Substitutions in a minibinder against a type I site-specific deoxyribonuclease

The target was a type I site-specific deoxyribonuclease from Cyanophyceae, possibly a single domain of it.

Target sequence: MSRLLAIEKTISSFQVLHERLGLSRATDESFFSEWQVSSIEILDDDKSFLDRLRQRYYYYYNAGLLTEGTVLLSIVAPLLERLEFHEPPFFVQSEVPISLEVEEHNEVYRGRIDVLVIRGLVWILTVEAKRSKFAADIALPQCLAYMSAAPRQPSFGMVTNGSDFIFCKLKDKVYDFSDAFSLLSRQNKLYEVATILKKLKTNKFSDN

Starting binder sequence: SEEEEDDEAEAALFIAAKKADKAGMSARDAYAELKARYPRFFDKHPERVNDVLQSLLLQTGKDFFREMMELLAQ

In silico complex, binder last:
């Protein structure tokens, strides 16, 4: 009889991620080169939008309204929409149930992906959000666990609490993550976030 | 609790549907068997059954899961 465990409660650290799912951090800095963009190539209209989005973050933060759902609705969804992730050939889906069977331990890990961006069988981006008072990085083990279900590798993720954005990559049980991009910086780091998202949008994925 | 039982049924359905595909069952036979195995979950939470099948379609791209979703919608 399989024990049922919640991903968000039990896959709470990189140690547990390794012990239960066999994922390990890359040792080669070039493993996740996709986030290491060399230039910001966004139009002036896009910069204006991203500046308004940063202002929206402060507006909601100062009101105390940045729950997980509000971060998704007010920050993440508008960002994805601006970058046309809702348009063909992409789909954006939410609250996607996942169950991972670990037969070795007679365990089933369940959870729901906050946001999943797909193109055919390719999981372009798995998104996990937290409310603003939590550190964004606490979502990394959970996000990587979901990404392990992707039918194609490599798979990419983004975690955020509304102010901080961290990207991650998983390939063949090996992962790494980006620098944190913070809206609390003097310059608007959404320019970098958008540039990375554009890179991931066009990235090649193995069909094997 | 009722919530725990529903979560258990959802996870069990996810695993069982994945195994039915792997075993080469037709979508019609798999649907009938799974509905018979989890009748209360199918009756009370058809939307969650649909979400499970859609997730498996996203993972596999197989018409098997789309066909089961069509049977559910009848």
């Amino acid at each position: 009889m399989s024990r049922l465990l919640a991903i968000e409660k039990t896959i709470s650290s990189f140690q547990v991620l390794h012990e239960r799912l066999g994922l390990s951090r890359a040792t080669d800095e070039s493993f996740f080169s996709e986030w290491q963009v060399s230039s910001i190539e966004i139009l002036d209209d896009d910069k204006s939008f991203l500046d308004r989005l940063r202002q929206r973050y402060y507006y909601y933060y100062n009101a105390g309204l940045l729950t997980e759902g509000t971060v998704l609705l007010s920050i993440v969804a508008p960002l994805l929409e601006r970058l046309e992730f809702h348009e063909p050939p992409f789909f954006v889906q939410s609250e996607v149930p996942i169950s991972l069977e670990v037969e070795e331990h007679n365990e089933v890990y369940r959870g729901r992906i906050d946001v999943l961006v797909i193109r055919g069988l390719v999981w372009i981006l798995t998104v996990e959000a937290k409310r603003s008072k939590f550190a964004a990085d606490i979502a990394l083990p959970q996000c990587l666990a979901y990404m392990s279900a992707a039918p194609r590798q490599p798979s990419f993720g983004m975690v955020t609490n509304g102010s901080d954005f961290i990207f991650c990559k998983l390939k063949d049980k090996v992962y790494d993550f980006s620098d944190a991009f913070s809206l609390l910086s003097r310059q608007n780091k959404l320019y970098e976030v958008a540039t990375i998202l554009k890179k991931l949008k066009t990235n090649k994925f193995s069909d094997n | 609790s009722e919530e725990e039982e529903d979560d258990e049924a959802e996870a069990a359905l996810f695993i069982a549907a994945k195994k039915a595909d792997k075993a080469g069952m037709s979508a019609r036979d798999a649907y009938a068997e799974l509905k018979a195995r989890y009748p209360r979950f199918f009756d009370k939470h058809p939307e969650r059954v649909n979400d499970v099948l859609q997730s498996l379609l996203l993972q596999t791209g197989k018409d098997f899961f789309r066909e089961m979703m069509e049977l559910l919608a009848q």

All structures here were computed, and each outcome reflects a predicted score for the interface, not a measurement of affinity.

The first mutant, Asp7→Trp in the binder's helix 1, was predicted to be harmless but no improvement. Asp7 had lain against the target's Arg110 and formed a salt bridge with it. Tryptophan lay against both Arg110 and Arg112 but could not keep the bridge, and the binder's Glu10 also lost its bridge to Arg110. Aromatic rings pair well with arginine, so the added packing may have offset the lost charge pairs. The starting sequence remained the working design.

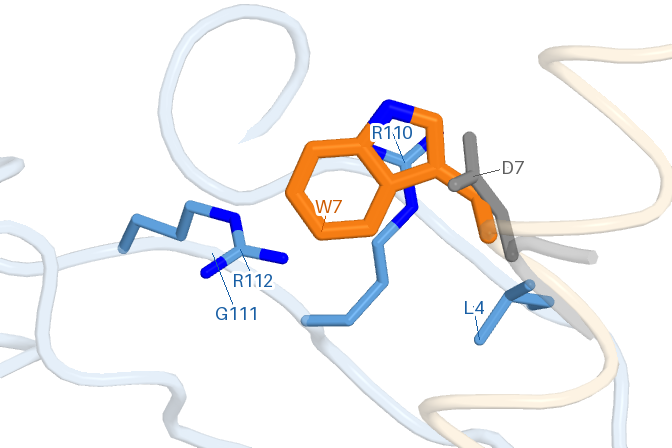
Asp7→Trp, with the old side chain in gray, the new one in orange, and target residues Leu4, Arg110, Gly111 and Arg112 in blue. In every panel, a dashed line is a polar contact in that particular model; a bond that most other predictions lack is treated as absent in the text.

Gln54→Asn, in helix 4, was computed to be favorable. The glutamine had only grazed the target's Gln93, whereas asparagine made a hydrogen bond to it. Both side chains end in an amide, so removing one methylene probably placed the same group at a better distance. The backbone of the binder's Leu58 also gained a hydrogen bond to the target's Trp123. This mutant became the working design.

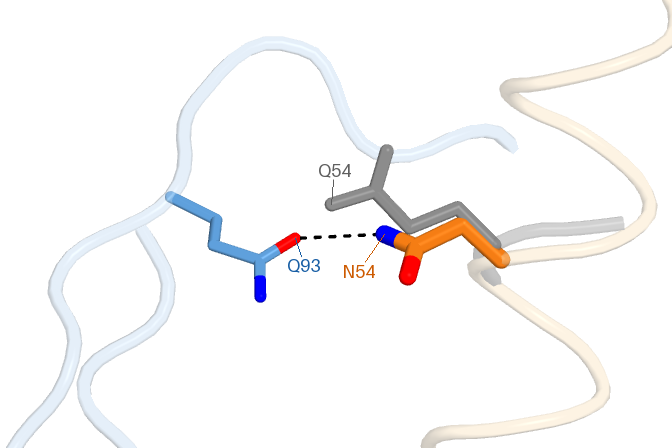
Gln54→Asn, shown with the target's Gln93.

Phe14→Gln, in helix 1, was predicted to be very harmful. The phenyl ring had rested on Ile98 and Ser99 in a strand of the target. The mutant could not be placed reliably on the target, so its contacts could not be read. A flexible polar side chain was presumably a poor replacement for a broad nonpolar face, and Phe14 was retained.

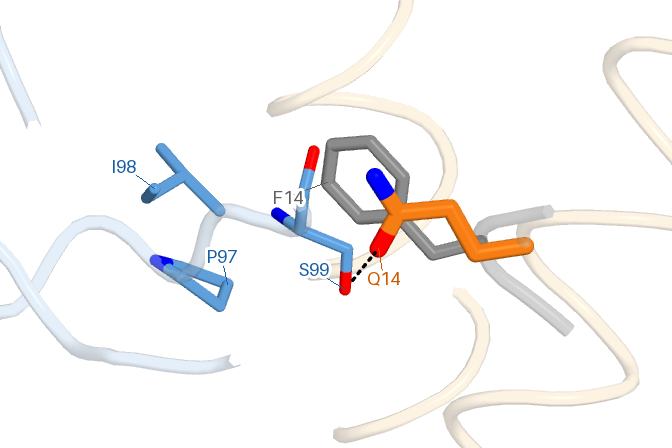
Phe14→Gln, with target residues Pro97, Ile98 and Ser99.

The Glu10→Tyr mutant was far inferior by the score. From helix 1, the glutamate had formed salt bridges with the target's Arg110 and Arg112, while tyrosine found no consistent partner. The binder's Lys18 gained a bridge to the target's Glu101, but packing by binder residues Glu8 and Ile15 was lost. Removing a negative charge from beside the arginines was the likeliest cause of the decline.

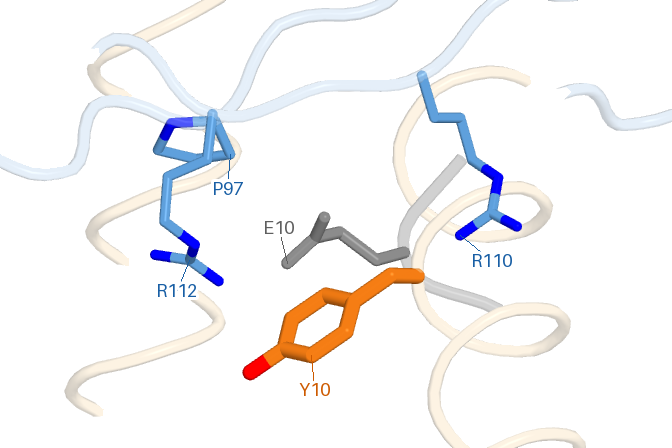
Glu10→Tyr, with the target's Pro97, Arg110 and Arg112.

One residue along, Ala11→Leu was computed to be strongly unfavorable. Alanine had sat against the target's Leu4, and leucine kept that contact while also reaching Val108. However, the binder's Glu8 came away from target Leu4, and its Ile15 from target Glu101. The larger side chain may have disturbed the seating of helix 1, gaining a contact at the expense of its neighbors.

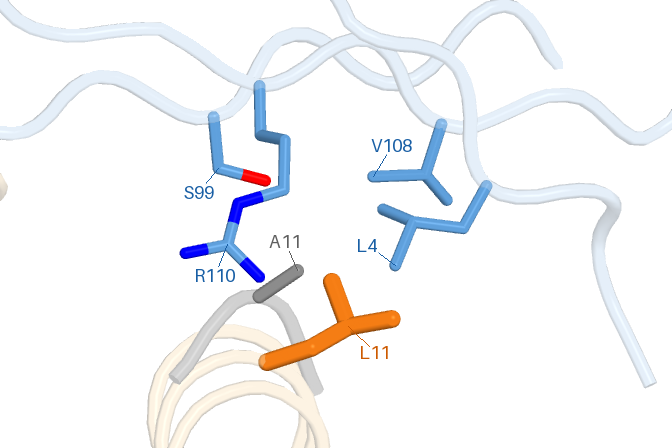
Ala11→Leu, with target residues Leu4, Ser99, Val108 and Arg110.

In helix 4, Gln59→Arg came out about level with the working design by the score. Glutamine had touched the target's Trp123 and Ala149. Arginine kept Ala149, exchanged Trp123 for Ile98, and hydrogen-bonded to the backbone of target Ser99. The binder also shifted, bringing its Asp7 and Glu10 onto target Leu4 and breaking the salt bridge between Asp7 and target Arg110. Gains and losses apparently balanced, and the substitution was not kept.

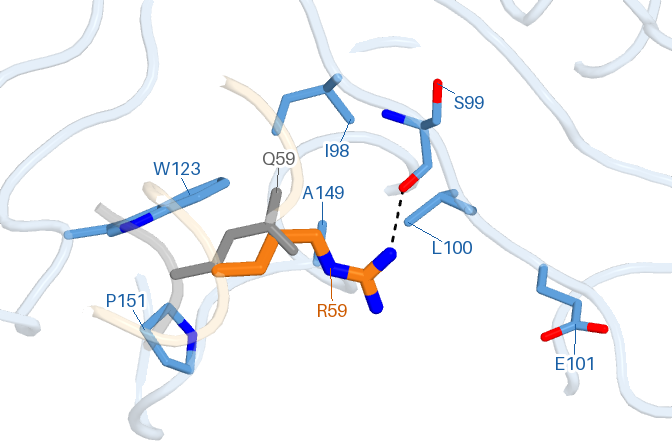
Gln59→Arg, with target residues including Ile98, Ser99, Trp123 and Ala149.

Val52→Ile, also in helix 4, was predicted to be harmful. Valine and isoleucine alike made only glancing contact with the target's Pro97, so the contacts did not explain the result. Valine stayed.

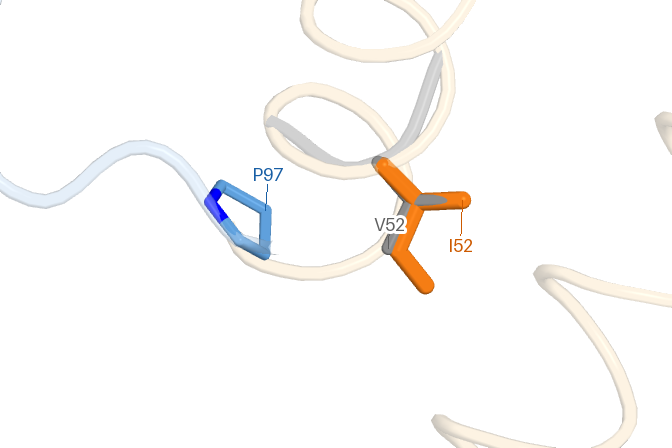
Val52→Ile, shown with the target's Pro97.

With Phe14→Asn, the design was much inferior by the score. Asparagine still touched the target's Ser99 but no longer covered Ile98, as the ring had. A new hydrogen bond from the binder's Lys18 to the backbone of target Ser99 did not rescue it. Together with the glutamine mutant, this suggested that an amide could not supply the nonpolar surface needed at this point on helix 1.

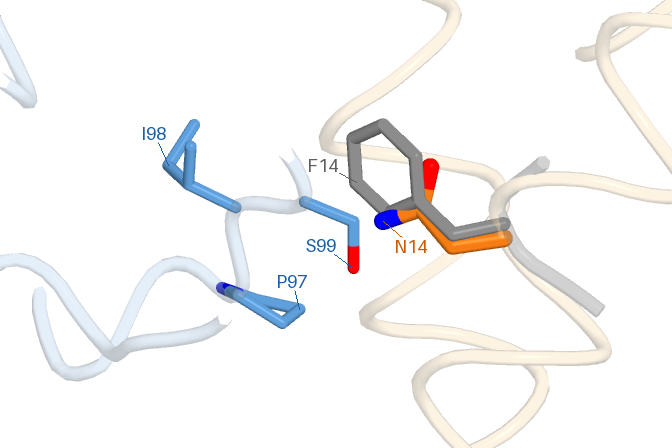
Phe14→Asn, with the target's Pro97, Ile98 and Ser99.

Ala11→Tyr was computed to be unfavorable. Like leucine, tyrosine added the target's Val108 to the existing contact with Leu4, and again the binder's Glu8 lost its packing against Leu4. Crowding of helix 1 was a plausible cause in both mutants. Yet the larger tyrosine cost less than leucine, so shape probably mattered as well as volume.

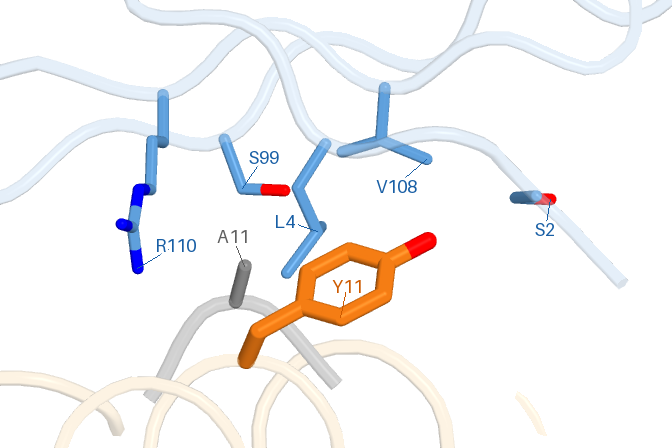
Ala11→Tyr, with target residues including Ser2, Leu4 and Val108.

Leu57→Glu, in helix 4, was predicted to be helpful. Leucine had only brushed the target's Leu121, and glutamate had no lasting contact with the target, so the side chain's own contacts did not explain the gain. The binder did settle differently: its Asp7 and Glu10 moved onto target Leu4 and its Ala11 met target Ser2, while Asp7 left target Arg110 and binder Glu8 left Leu4. Replacing a little-used nonpolar group with a charge may have favored this placement, although a partly similar shift with Gln59→Arg had brought no benefit. The working design now carried Gln54→Asn + Leu57→Glu.

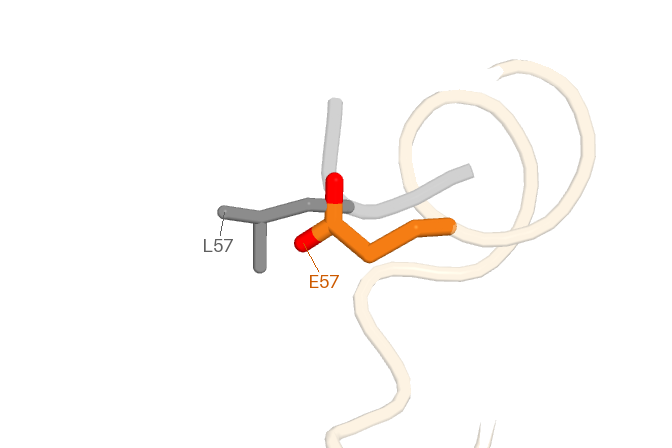
Leu57→Glu, with no target residue near enough to be drawn.

Against this new working design, Ser55→Thr was computed to be highly unfavorable. The serine, in helix 4, had nestled against the target's Ile98 and hydrogen-bonded to the backbone of Ser99. Threonine touched both residues but lacked the bond. The binder's Asp51 also lost its salt bridge to target Arg112, and its Phe14 lost contact with target Leu100. Threonine has a hydroxyl too, but its extra methyl group probably prevented the same close approach to the strand.

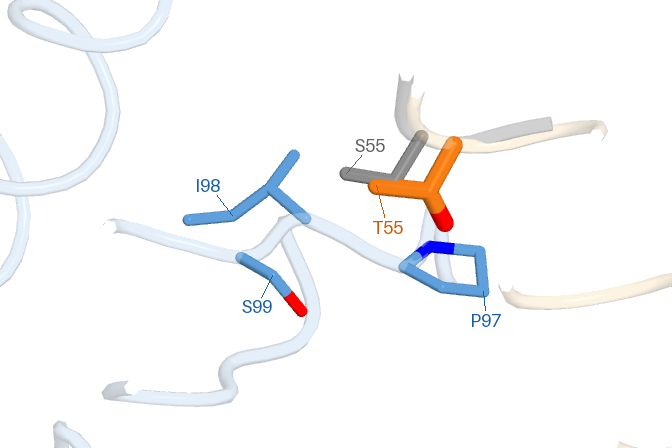
Ser55→Thr, with target residues Pro97, Ile98 and Ser99.

The Gln59→Ile mutant was inferior by the score. In the working design, Gln59 now hydrogen-bonded to the backbone of the target's Ser99 and touched Ala149. Isoleucine, whose side chain cannot form that bond, lay against target Trp123 instead. The binder slid back toward its earlier arrangement, with its Asp7 returning to target Arg110 and its Glu8 to target Leu4. Since arginine had made the Ser99 bond and been tolerated, a long hydrogen-bond donor seemed to suit this position.

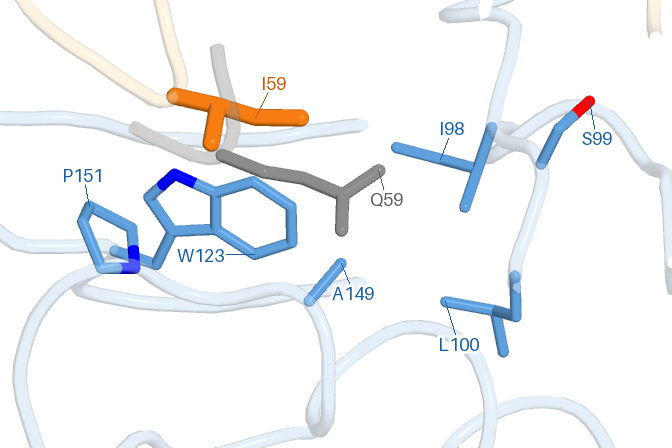
Gln59→Ile, with target residues including Ser99, Trp123 and Ala149.

Ile15→Val, in helix 1, was computed to be neutral. Isoleucine had reached the target's Glu101 and Val108, and the shorter valine kept only Glu101. The missing contact apparently mattered little, perhaps because the binder's Phe14 also covered Val108. With no gain, the working design kept isoleucine.

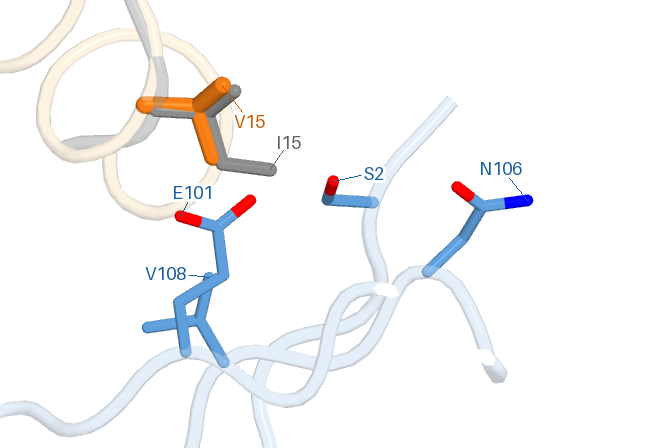
Ile15→Val, with the target's Ser2, Glu101, Asn106 and Val108.

The helix 4 substitution Leu58→Phe was predicted to be harmful. Leucine had fitted against the target's Leu116 and Trp123. Phenylalanine kept Leu116 and reached Gln93 and Val96 but lost Trp123, while the binder's Asn54 gained contact with target Pro97. The flat, rigid ring probably matched this nonpolar patch less well than the branched leucine, despite its wider reach.

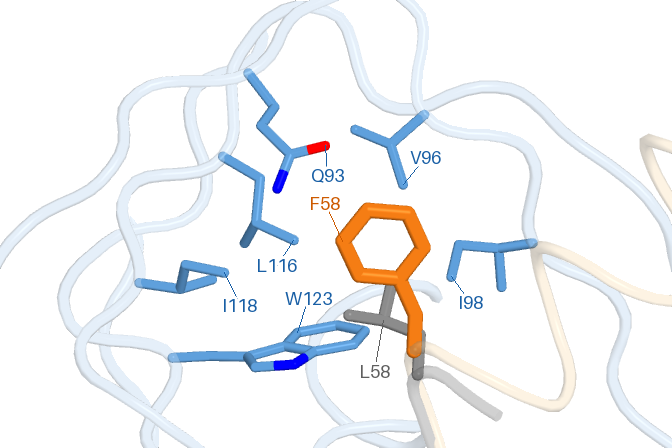
Leu58→Phe, with target residues including Gln93, Val96, Leu116 and Trp123.

Glu8→Gln was predicted to be harmless, leaving the score about unchanged. Either side chain lay against the target's Met1 from the start of helix 1. The two have nearly the same shape, and the glutamate had formed no salt bridge with the target, so its charge appeared dispensable. The substitution was not carried forward.

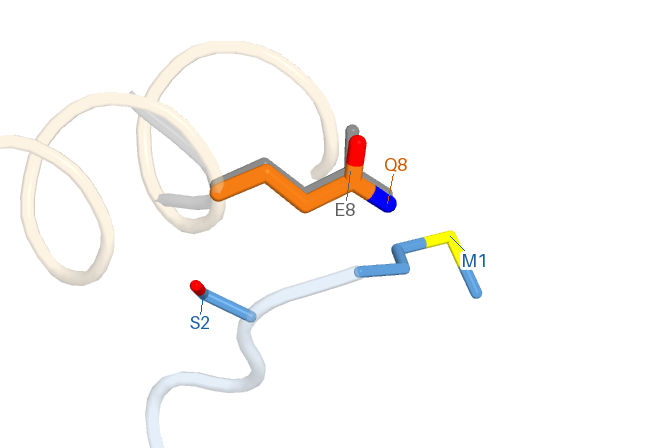
Glu8→Gln, with the target's Met1 and Ser2.

By the score, Phe14→Trp was inferior to the working design. Phenylalanine by now spanned the target's Ser99, Leu100, Glu101 and Val108, and tryptophan kept all but Leu100. The penalty was milder than those of the amides in the earlier working design. This suggested that an aromatic face was valuable here, and that the smaller ring fitted better.

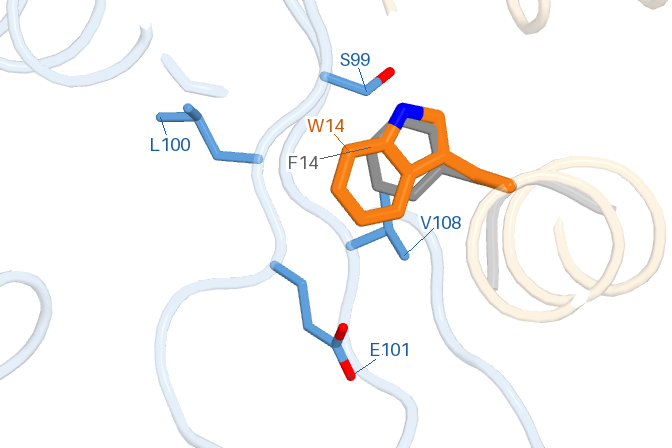
Phe14→Trp, with target residues Ser99, Leu100, Glu101 and Val108.

Arg48→Glu, in helix 4, was computed to be severely unfavorable. The binder's Arg48 had stood close to the target's Arg110, so reversing its charge might have been expected to turn repulsion into attraction. Instead, no dependable arrangement of the complex emerged, and the contacts offered no explanation. One possibility was that Arg48 helped balance acidic residues of the binder itself, such as Glu10 and Asp51.

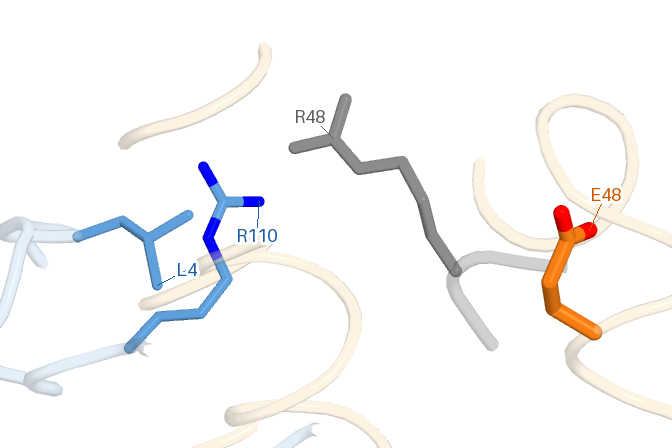
Arg48→Glu, with the mutant laid onto the earlier design's pose and the target's Leu4 and Arg110 drawn.

The best design overall was therefore Gln54→Asn + Leu57→Glu. It was far superior to the start by the score, and its interface was predicted with confidence.

Final binder sequence: SEEEEDDEAEAALFIAAKKADKAGMSARDAYAELKARYPRFFDKHPERVNDVLNSLELQTGKDFFREMMELLAQ

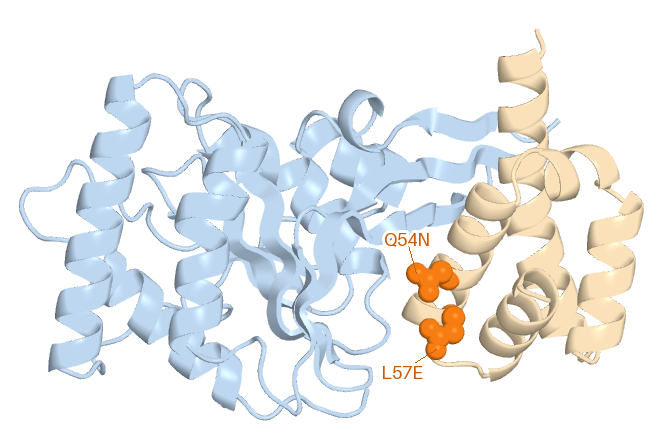
The whole final complex, with the target in pale blue, the binder in pale orange, and the changed side chains Asn54 and Glu57 as orange spheres.

Taken together, the predictions favored a binder that laid helices 1 and 4 against the target's strands, around Ser99. On helix 1, they favored phenylalanine at position 14 to cover target residues Ser99 to Glu101 and Val108, a small alanine at 11 against target Leu4, and glutamate at 10 to pair with target Arg110. Binder positions 7, 8 and 15 each tolerated the one substitution tried.

On helix 4, the predictions favored serine at 55 and a long hydrogen-bond donor at 59, both engaging the backbone of target Ser99, and leucine at 58 against target Leu116 and Trp123. Asparagine at 54 and glutamate at 57 were preferred, although neither was among the steady contacts of the final model. Salt bridges from binder Lys18 to target Glu101 and from binder Asp51 to target Arg112 completed the interface but were not tested by substitution. The changes to avoid in the binder, by these predictions, were amides or a larger ring at 14, added bulk at 11, 52, 55 or 58, tyrosine in place of the charge at 10, isoleucine at 59, and charge reversal at 48.